# Design review: a minibinder for Pektosvirus S-adenosyl-L-methionine hydrolase

The target was S-adenosyl-L-methionine hydrolase from Pektosvirus.

Target sequence: MIHTKERANSFTVFVSACRADKADQAFTRTNELRAWLKEYPAHVGVCVEEVTGVYREAGARQATYEHTFKVVCEDTMQVQRVCRYATFVFEQDCILVVNSQTHTAFLMSLDDAGFKSEPLTGIMQPVDCFYGEAGTIDSKGQLWEVR

Starting binder: SDAEKRREIWRRVKKVIKPFLRANDADVGIKLSQDGQGRFRFSLSVTGATDELYQYLRSKIRAIVDSFN

Every structure and every effect on binding described here came from computational prediction, and none was measured.

## Step 1

Ala23 to Ser and Asp27 to Ser, placed in the starting binder, shifted predicted binding sharply for the worse. Asp27, on the binder's first strand, had formed salt bridges with target Arg81 and Arg84, while Ala23 only grazed target Tyr40. The variant could not be placed reliably, plausibly because serine offers those arginines no negative charge.

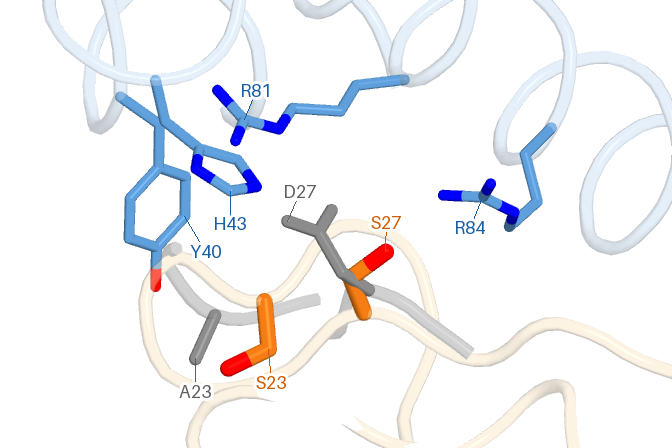
Asp27 to Ser and Ala23 to Ser, overlaid on the earlier pose, with old side chains gray, new ones orange, and target Tyr40, His43, Arg81 and Arg84 blue. Only one of the repeated predictions is pictured each time, with dashes for its possible hydrogen bonds; only those that persist from model to model count as bonds in the text.

## Step 2

The binder bearing Asp25 to Asn and Leu32 to Ile was predicted to engage the target far more tightly than the start, and both replacements were carried forward. Loop residue Asp25 had only brushed target His43, whereas Asn25 hydrogen-bonded to it and lay against both it and target Tyr40. A neutral amide may suit this aromatic patch better than a carboxylate.

Ile32 kept leucine's packing and backbone hydrogen bond with target Asp112. Elsewhere, binder Lys18 gained contact with target Phe88, and binder Arg22 with target Val89. The contacts pointed toward Asn25, but neither replacement was tested alone.

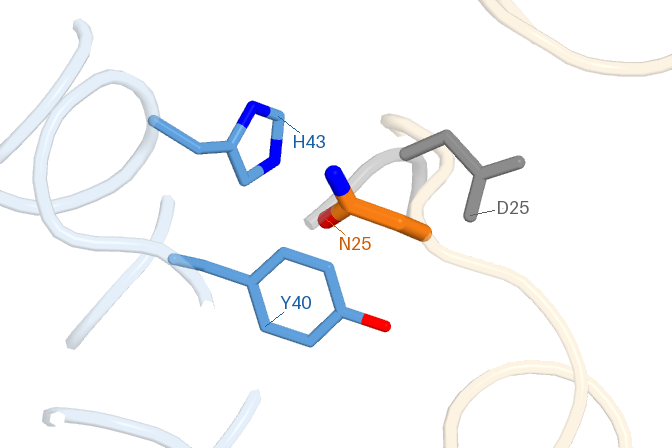
Asp25 to Asn beside target Tyr40 and His43, with the old binder overlaid on the new pose.

## Step 3

With Asp27 to Ala and Ile30 to Trp, predicted affinity sank far below that of the best design so far. Asp27 had been hydrogen-bonding to target His43 as well as pairing with the arginines, and Ile30 had lightly touched target Phe88 and Asp112. No dependable pose emerged. The lost carboxylate, the bulky tryptophan or both could have been responsible.

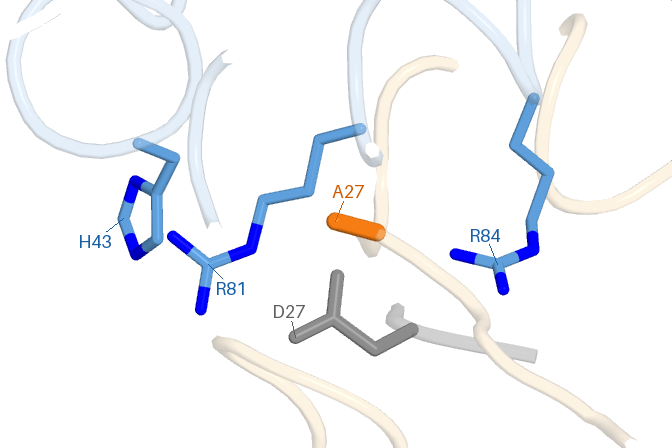
Asp27 to Ala beside target His43, Arg81 and Arg84.

## Step 4

Ala3 to Glu with Lys18 to Arg left the predicted interaction essentially alone, and the pair was not kept. Binder position 3 made no lasting contact in either form. Arg18 preserved lysine's packing against target Phe88 and Val89, adding a hydrogen bond to the Phe88 backbone and a salt bridge with target Glu91. These extra polar contacts brought no evident gain, perhaps because water competes for such groups.

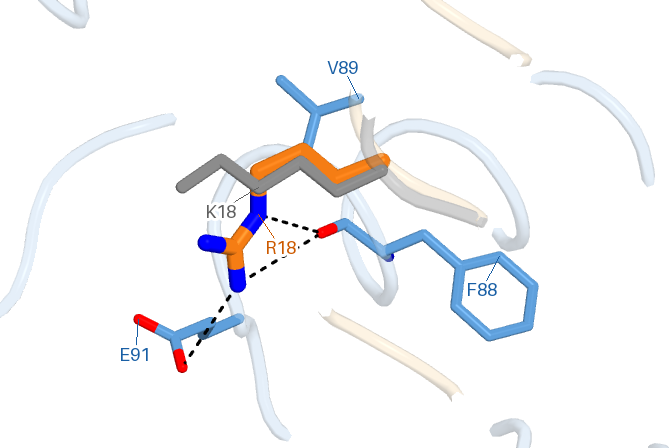
Lys18 to Arg beside target Phe88, Val89 and Glu91.

## Step 5

Asn25 to Gln and Asp27 to Met, placed in the best design so far, shifted computed binding very unfavorably. Both original residues had hydrogen-bonded to target His43, and the variant had no trustworthy pose. Glutamine may carry its amide too far out, while methionine cannot form salt bridges with the target's arginines.

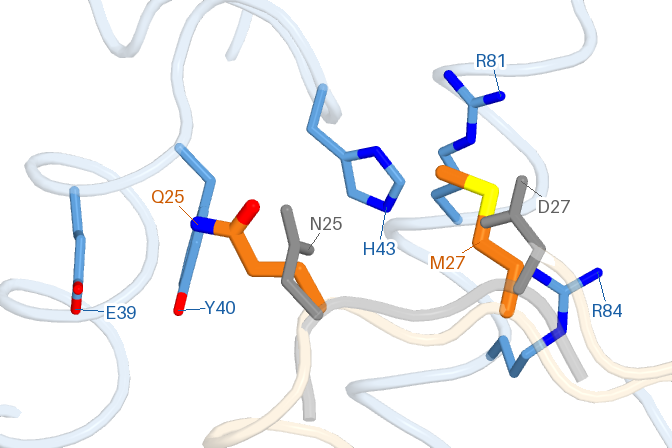
Asp27 to Met and Asn25 to Gln, overlaid on the earlier pose, near target Tyr40, His43, Arg81 and Arg84.

## Step 6

The binder bearing Lys31 to Glu and Ile32 to Val was modelled as engaging far less tightly than the best design so far. The contacts did not explain this: position 31 still rested against target Ala113 and Gly114, and position 32 kept its packing and backbone bond with target Asp112. Repulsion between the new glutamate and target Asp111 and Asp112 was one possibility.

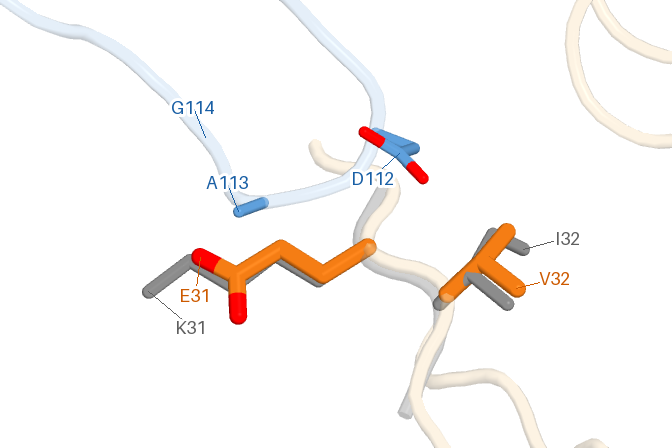
Lys31 to Glu and Ile32 to Val beside target Asp112, Ala113 and Gly114.

## Step 7

The expected affinity of the variant with Asp27 to Tyr and Lys31 to Arg fell far below that of the best design so far. Its position on the target was uncertain. Arginine conserved the charge at position 31, so suspicion fell more on the large, neutral tyrosine replacing the partner of target Arg81 and Arg84, though the effects were not separated.

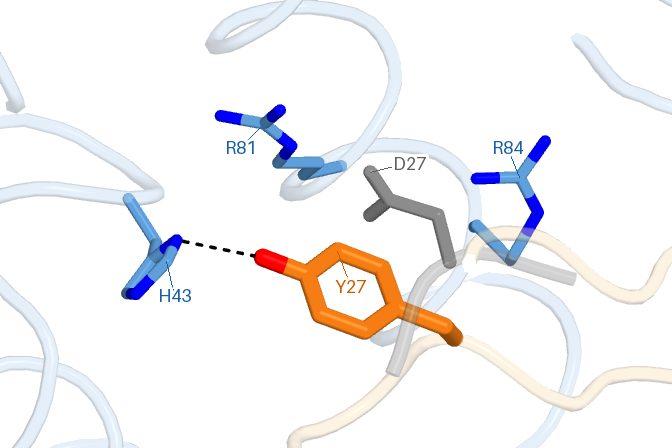
Asp27 to Tyr beside target His43, Arg81 and Arg84.

## Step 8

Ile17 to Phe with Val28 to Asp greatly weakened the predicted interaction, leaving no reliable pose. Ile17, on the binder's first helix, had sat against target Phe88, and the backbone of Val28 had hydrogen-bonded to target Arg84. A larger ring might have crowded Phe88, or a charge at position 28 might have unsettled the binder's strand.

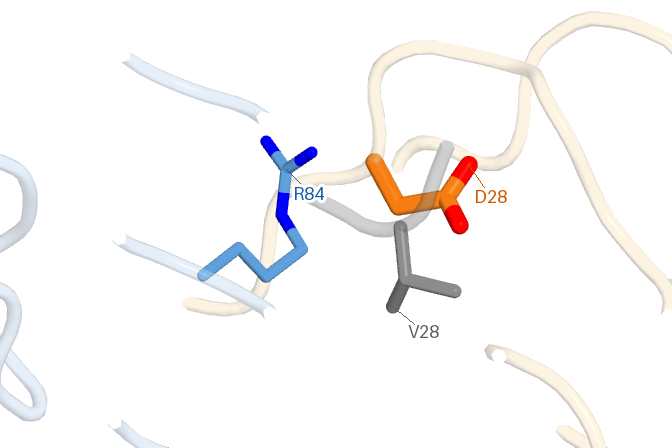
Val28 to Asp beside target Arg84.

## Step 9

Gly29 to Ser and Tyr56 to Val, placed in the best design so far, shifted predicted binding favorably, and both were carried forward. Neither position 29, on the first strand, nor position 56, on the second helix, touched the target consistently before or after, so contacts did not account for the gain. Replacing a flexible glycine may have steadied the strand.

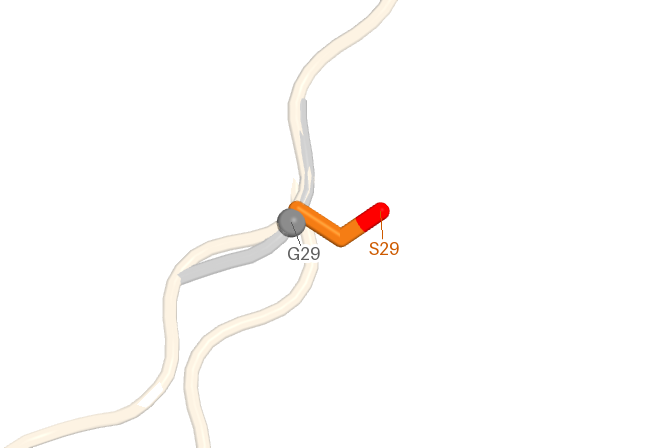
Gly29 to Ser, with no target residue near enough to be drawn.

## Step 10

The binder bearing Lys18 to Trp and Lys31 to Met was predicted to hold the target much less tightly than the best design so far. Lys18 had lain against target Phe88 and Val89, and Lys31 against target Ala113 and Gly114. No convincing complex emerged. Tryptophan's bulk, or the loss of positive charge near acidic target residues, may have been the cause.

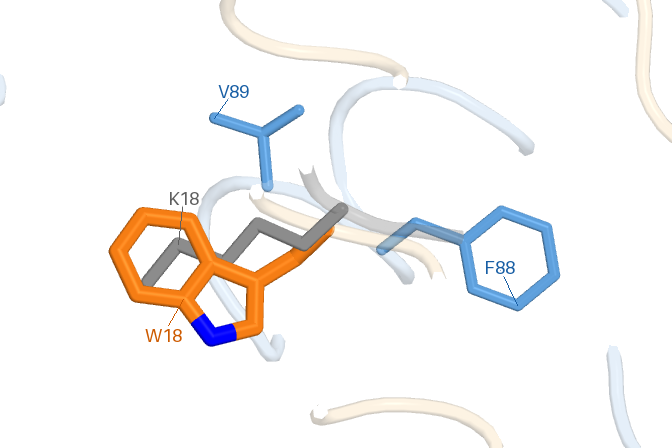
Lys18 to Trp beside target Phe88 and Val89.

## Step 11

With Asp27 to Leu and Val28 to Asp, computed affinity sank below that of the best design so far. Leu27 gave up the salt bridges and instead packed against target Arg84 and Phe88, and both new residues bonded to Arg84 through their backbones. Binder Ile30 gained packing with Phe88, but binder Leu21 lost Arg84 and binder Asn25 lost target His43.

The added nonpolar contact apparently did not repay these losses. Still, a pose survived, so aspartate at position 28 did not always prevent one, despite step 8.

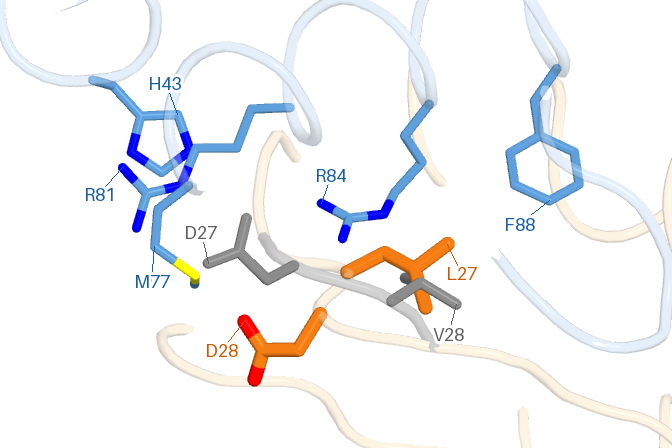
Asp27 to Leu and Val28 to Asp among target His43, Met77, Arg81, Arg84 and Phe88.

## Step 12

Leu21 to Met with Ile30 to Lys severely weakened the modelled interaction, and the binder could not be placed with confidence. Leu21 had nestled against target Arg84, Tyr85 and Phe88, while Ile30 only skimmed the target. Flexible methionine may have fitted less well, or lysine may have disrupted nonpolar packing around the binder's strand.

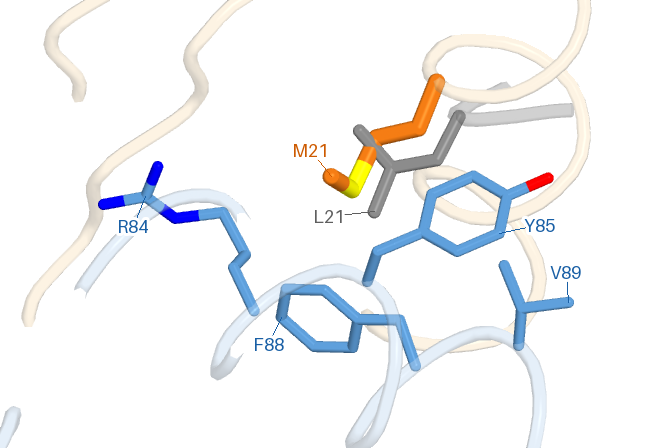
Leu21 to Met among target Arg84, Tyr85, Phe88 and Val89.

## Step 13

Asn25 to Asp and Ser45 to Thr, placed in the best design so far, shifted predicted binding steeply downward. Asp25 still met target Tyr40 but lost both the packing and the hydrogen bond with target His43. Position 45, on the binder's second strand, had no stable target contact either way. This mirrored step 2 and strengthened the case for asparagine, without isolating it.

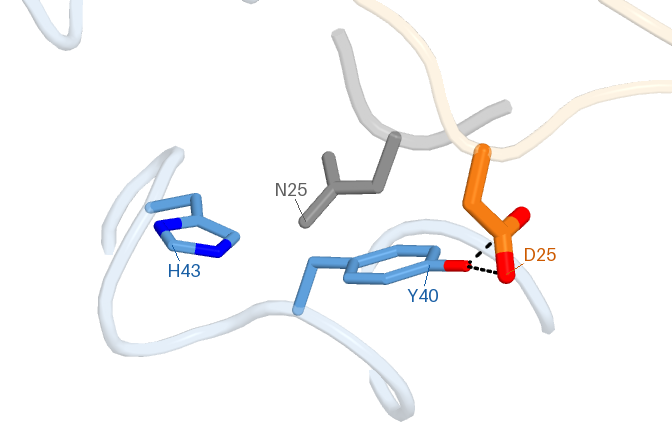
Asn25 to Asp beside target Tyr40 and His43.

## Step 14

The binder bearing Asp27 to Arg and Ile32 to His was expected to engage far less tightly than the best design so far, and its pose was unresolved. Arginine would face like charges at target Arg81 and Arg84, making repulsion a reasonable inference. Histidine might also have disturbed the backbone pairing with target Asp112.

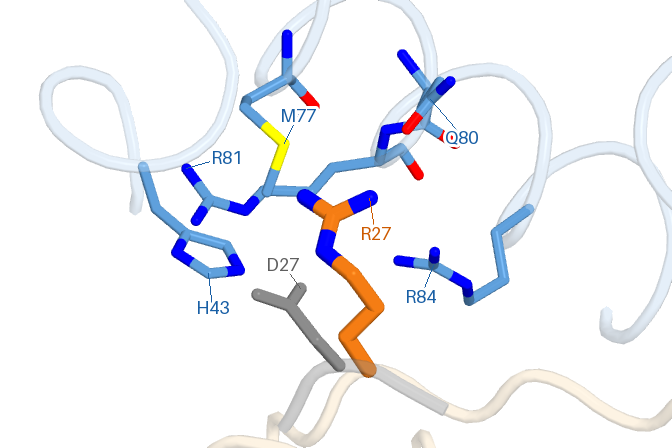
Asp27 to Arg, overlaid on the earlier pose, near target His43, Met77, Gln80, Arg81 and Arg84.

## Step 15

With Arg22 to Leu and Lys60 to Glu, predicted affinity dropped far below that of the best design so far. Arg22 had formed a salt bridge with target Glu32 and touched target Val89. Leucine kept only the Val89 contact, and binder Leu21 lost its packing against target Arg84. Position 60 made no regular target contact, so the missing salt bridge was the likelier cause, though the charge reversal could have contributed.

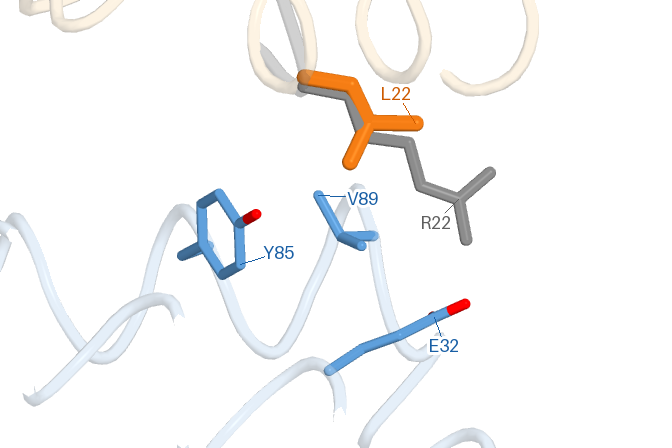
Arg22 to Leu beside target Glu32, Tyr85 and Val89.

## Step 16

Trp10 to Lys with Leu53 to Arg greatly weakened the computed interaction and left no credible pose. Trp10 had spanned target Phe88, Asp111 and Asp112, a surface that slender lysine probably could not cover. Leu53 had no persistent target contact, but a charge there might have harmed the binder's fold.

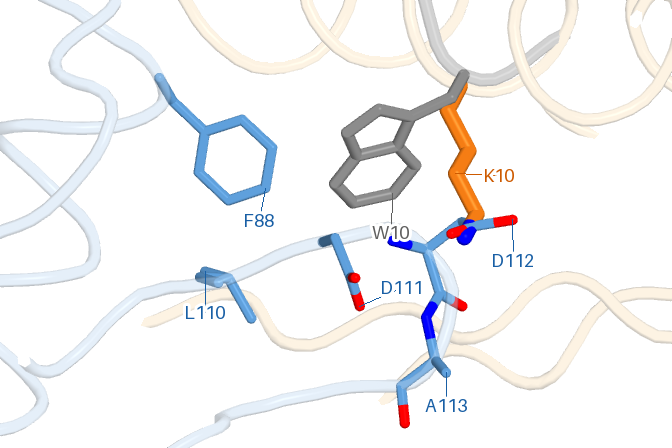
Trp10 to Lys, overlaid on the earlier pose, near target Phe88, Leu110, Asp111, Asp112 and Ala113.

## Step 17

Asp27 to Leu and Ile30 to Leu, placed in the best design so far, shifted predicted binding very unfavorably. Leucine again removed the charge that paired with target Arg81 and Arg84, while Ile30 had made only glancing contacts. Unlike in step 11, no dependable pose remained, suggesting that the accompanying replacement influenced the size of the loss.

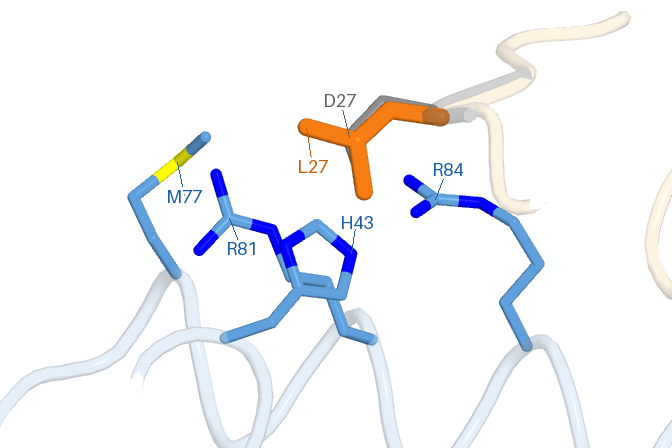
Asp27 to Leu, overlaid on the earlier pose, near target His43, Met77, Arg81 and Arg84.

## Step 18

The binder bearing Trp10 to Asn and Asn25 to Ile was predicted to engage far less tightly than the best design so far, and its placement was unreliable. Asparagine lacks the broad ring that had met target Phe88, and isoleucine's side chain cannot hydrogen-bond to target His43. Either loss might have sufficed.

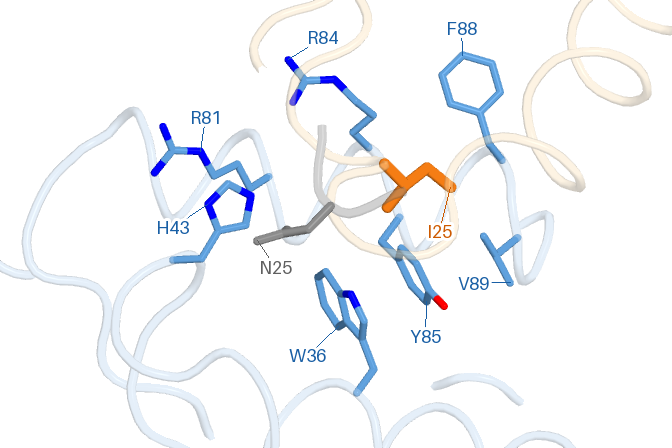
Asn25 to Ile, overlaid on the earlier pose, with target Trp36, His43, Arg81, Arg84, Tyr85 and Phe88.

## The best design

The overall best design came from step 9 and carried Asp25 to Asn, Gly29 to Ser, Leu32 to Ile and Tyr56 to Val. It was predicted to bind far better than the start, with a confidently modelled interface.

Final binder: SDAEKRREIWRRVKKVIKPFLRANNADVSIKISQDGQGRFRFSLSVTGATDELYQVLRSKIRAIVDSFN

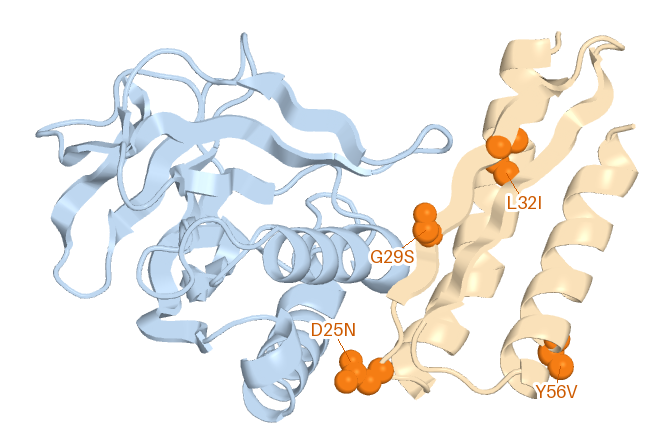
The whole final complex, with the target pale blue, the binder pale orange and side chains that differ from the start as orange spheres.

## What this target wants from a binder

Because replacements came in pairs, preferences at single positions remained inferences. The predictions most consistently favored aspartate at binder position 27, facing target Arg81 and Arg84, as every variant without it fared worse. They also favored a short, neutral amide at 25 for target Tyr40 and His43, and a positive side chain at 22 for target Glu32.

Around target Phe88, the favored binder offered a broad aromatic at 10, branched nonpolar residues at 17 and 21, and long basic side chains at 18 and the untested 14. It held target Asp112 through a salt bridge from Arg6, also untested, and the backbone of Ile32, while the backbone of Val28 bonded to target Arg84. Binder Ser29 and Val56 were favored together despite lacking steady target contact.

The predictions argued against acidic residues at binder positions 25, 28 and 31, smaller polar residues at 10, and added aromatic bulk at 17, 18 or 30. Extra contacts alone did not ensure better predicted binding.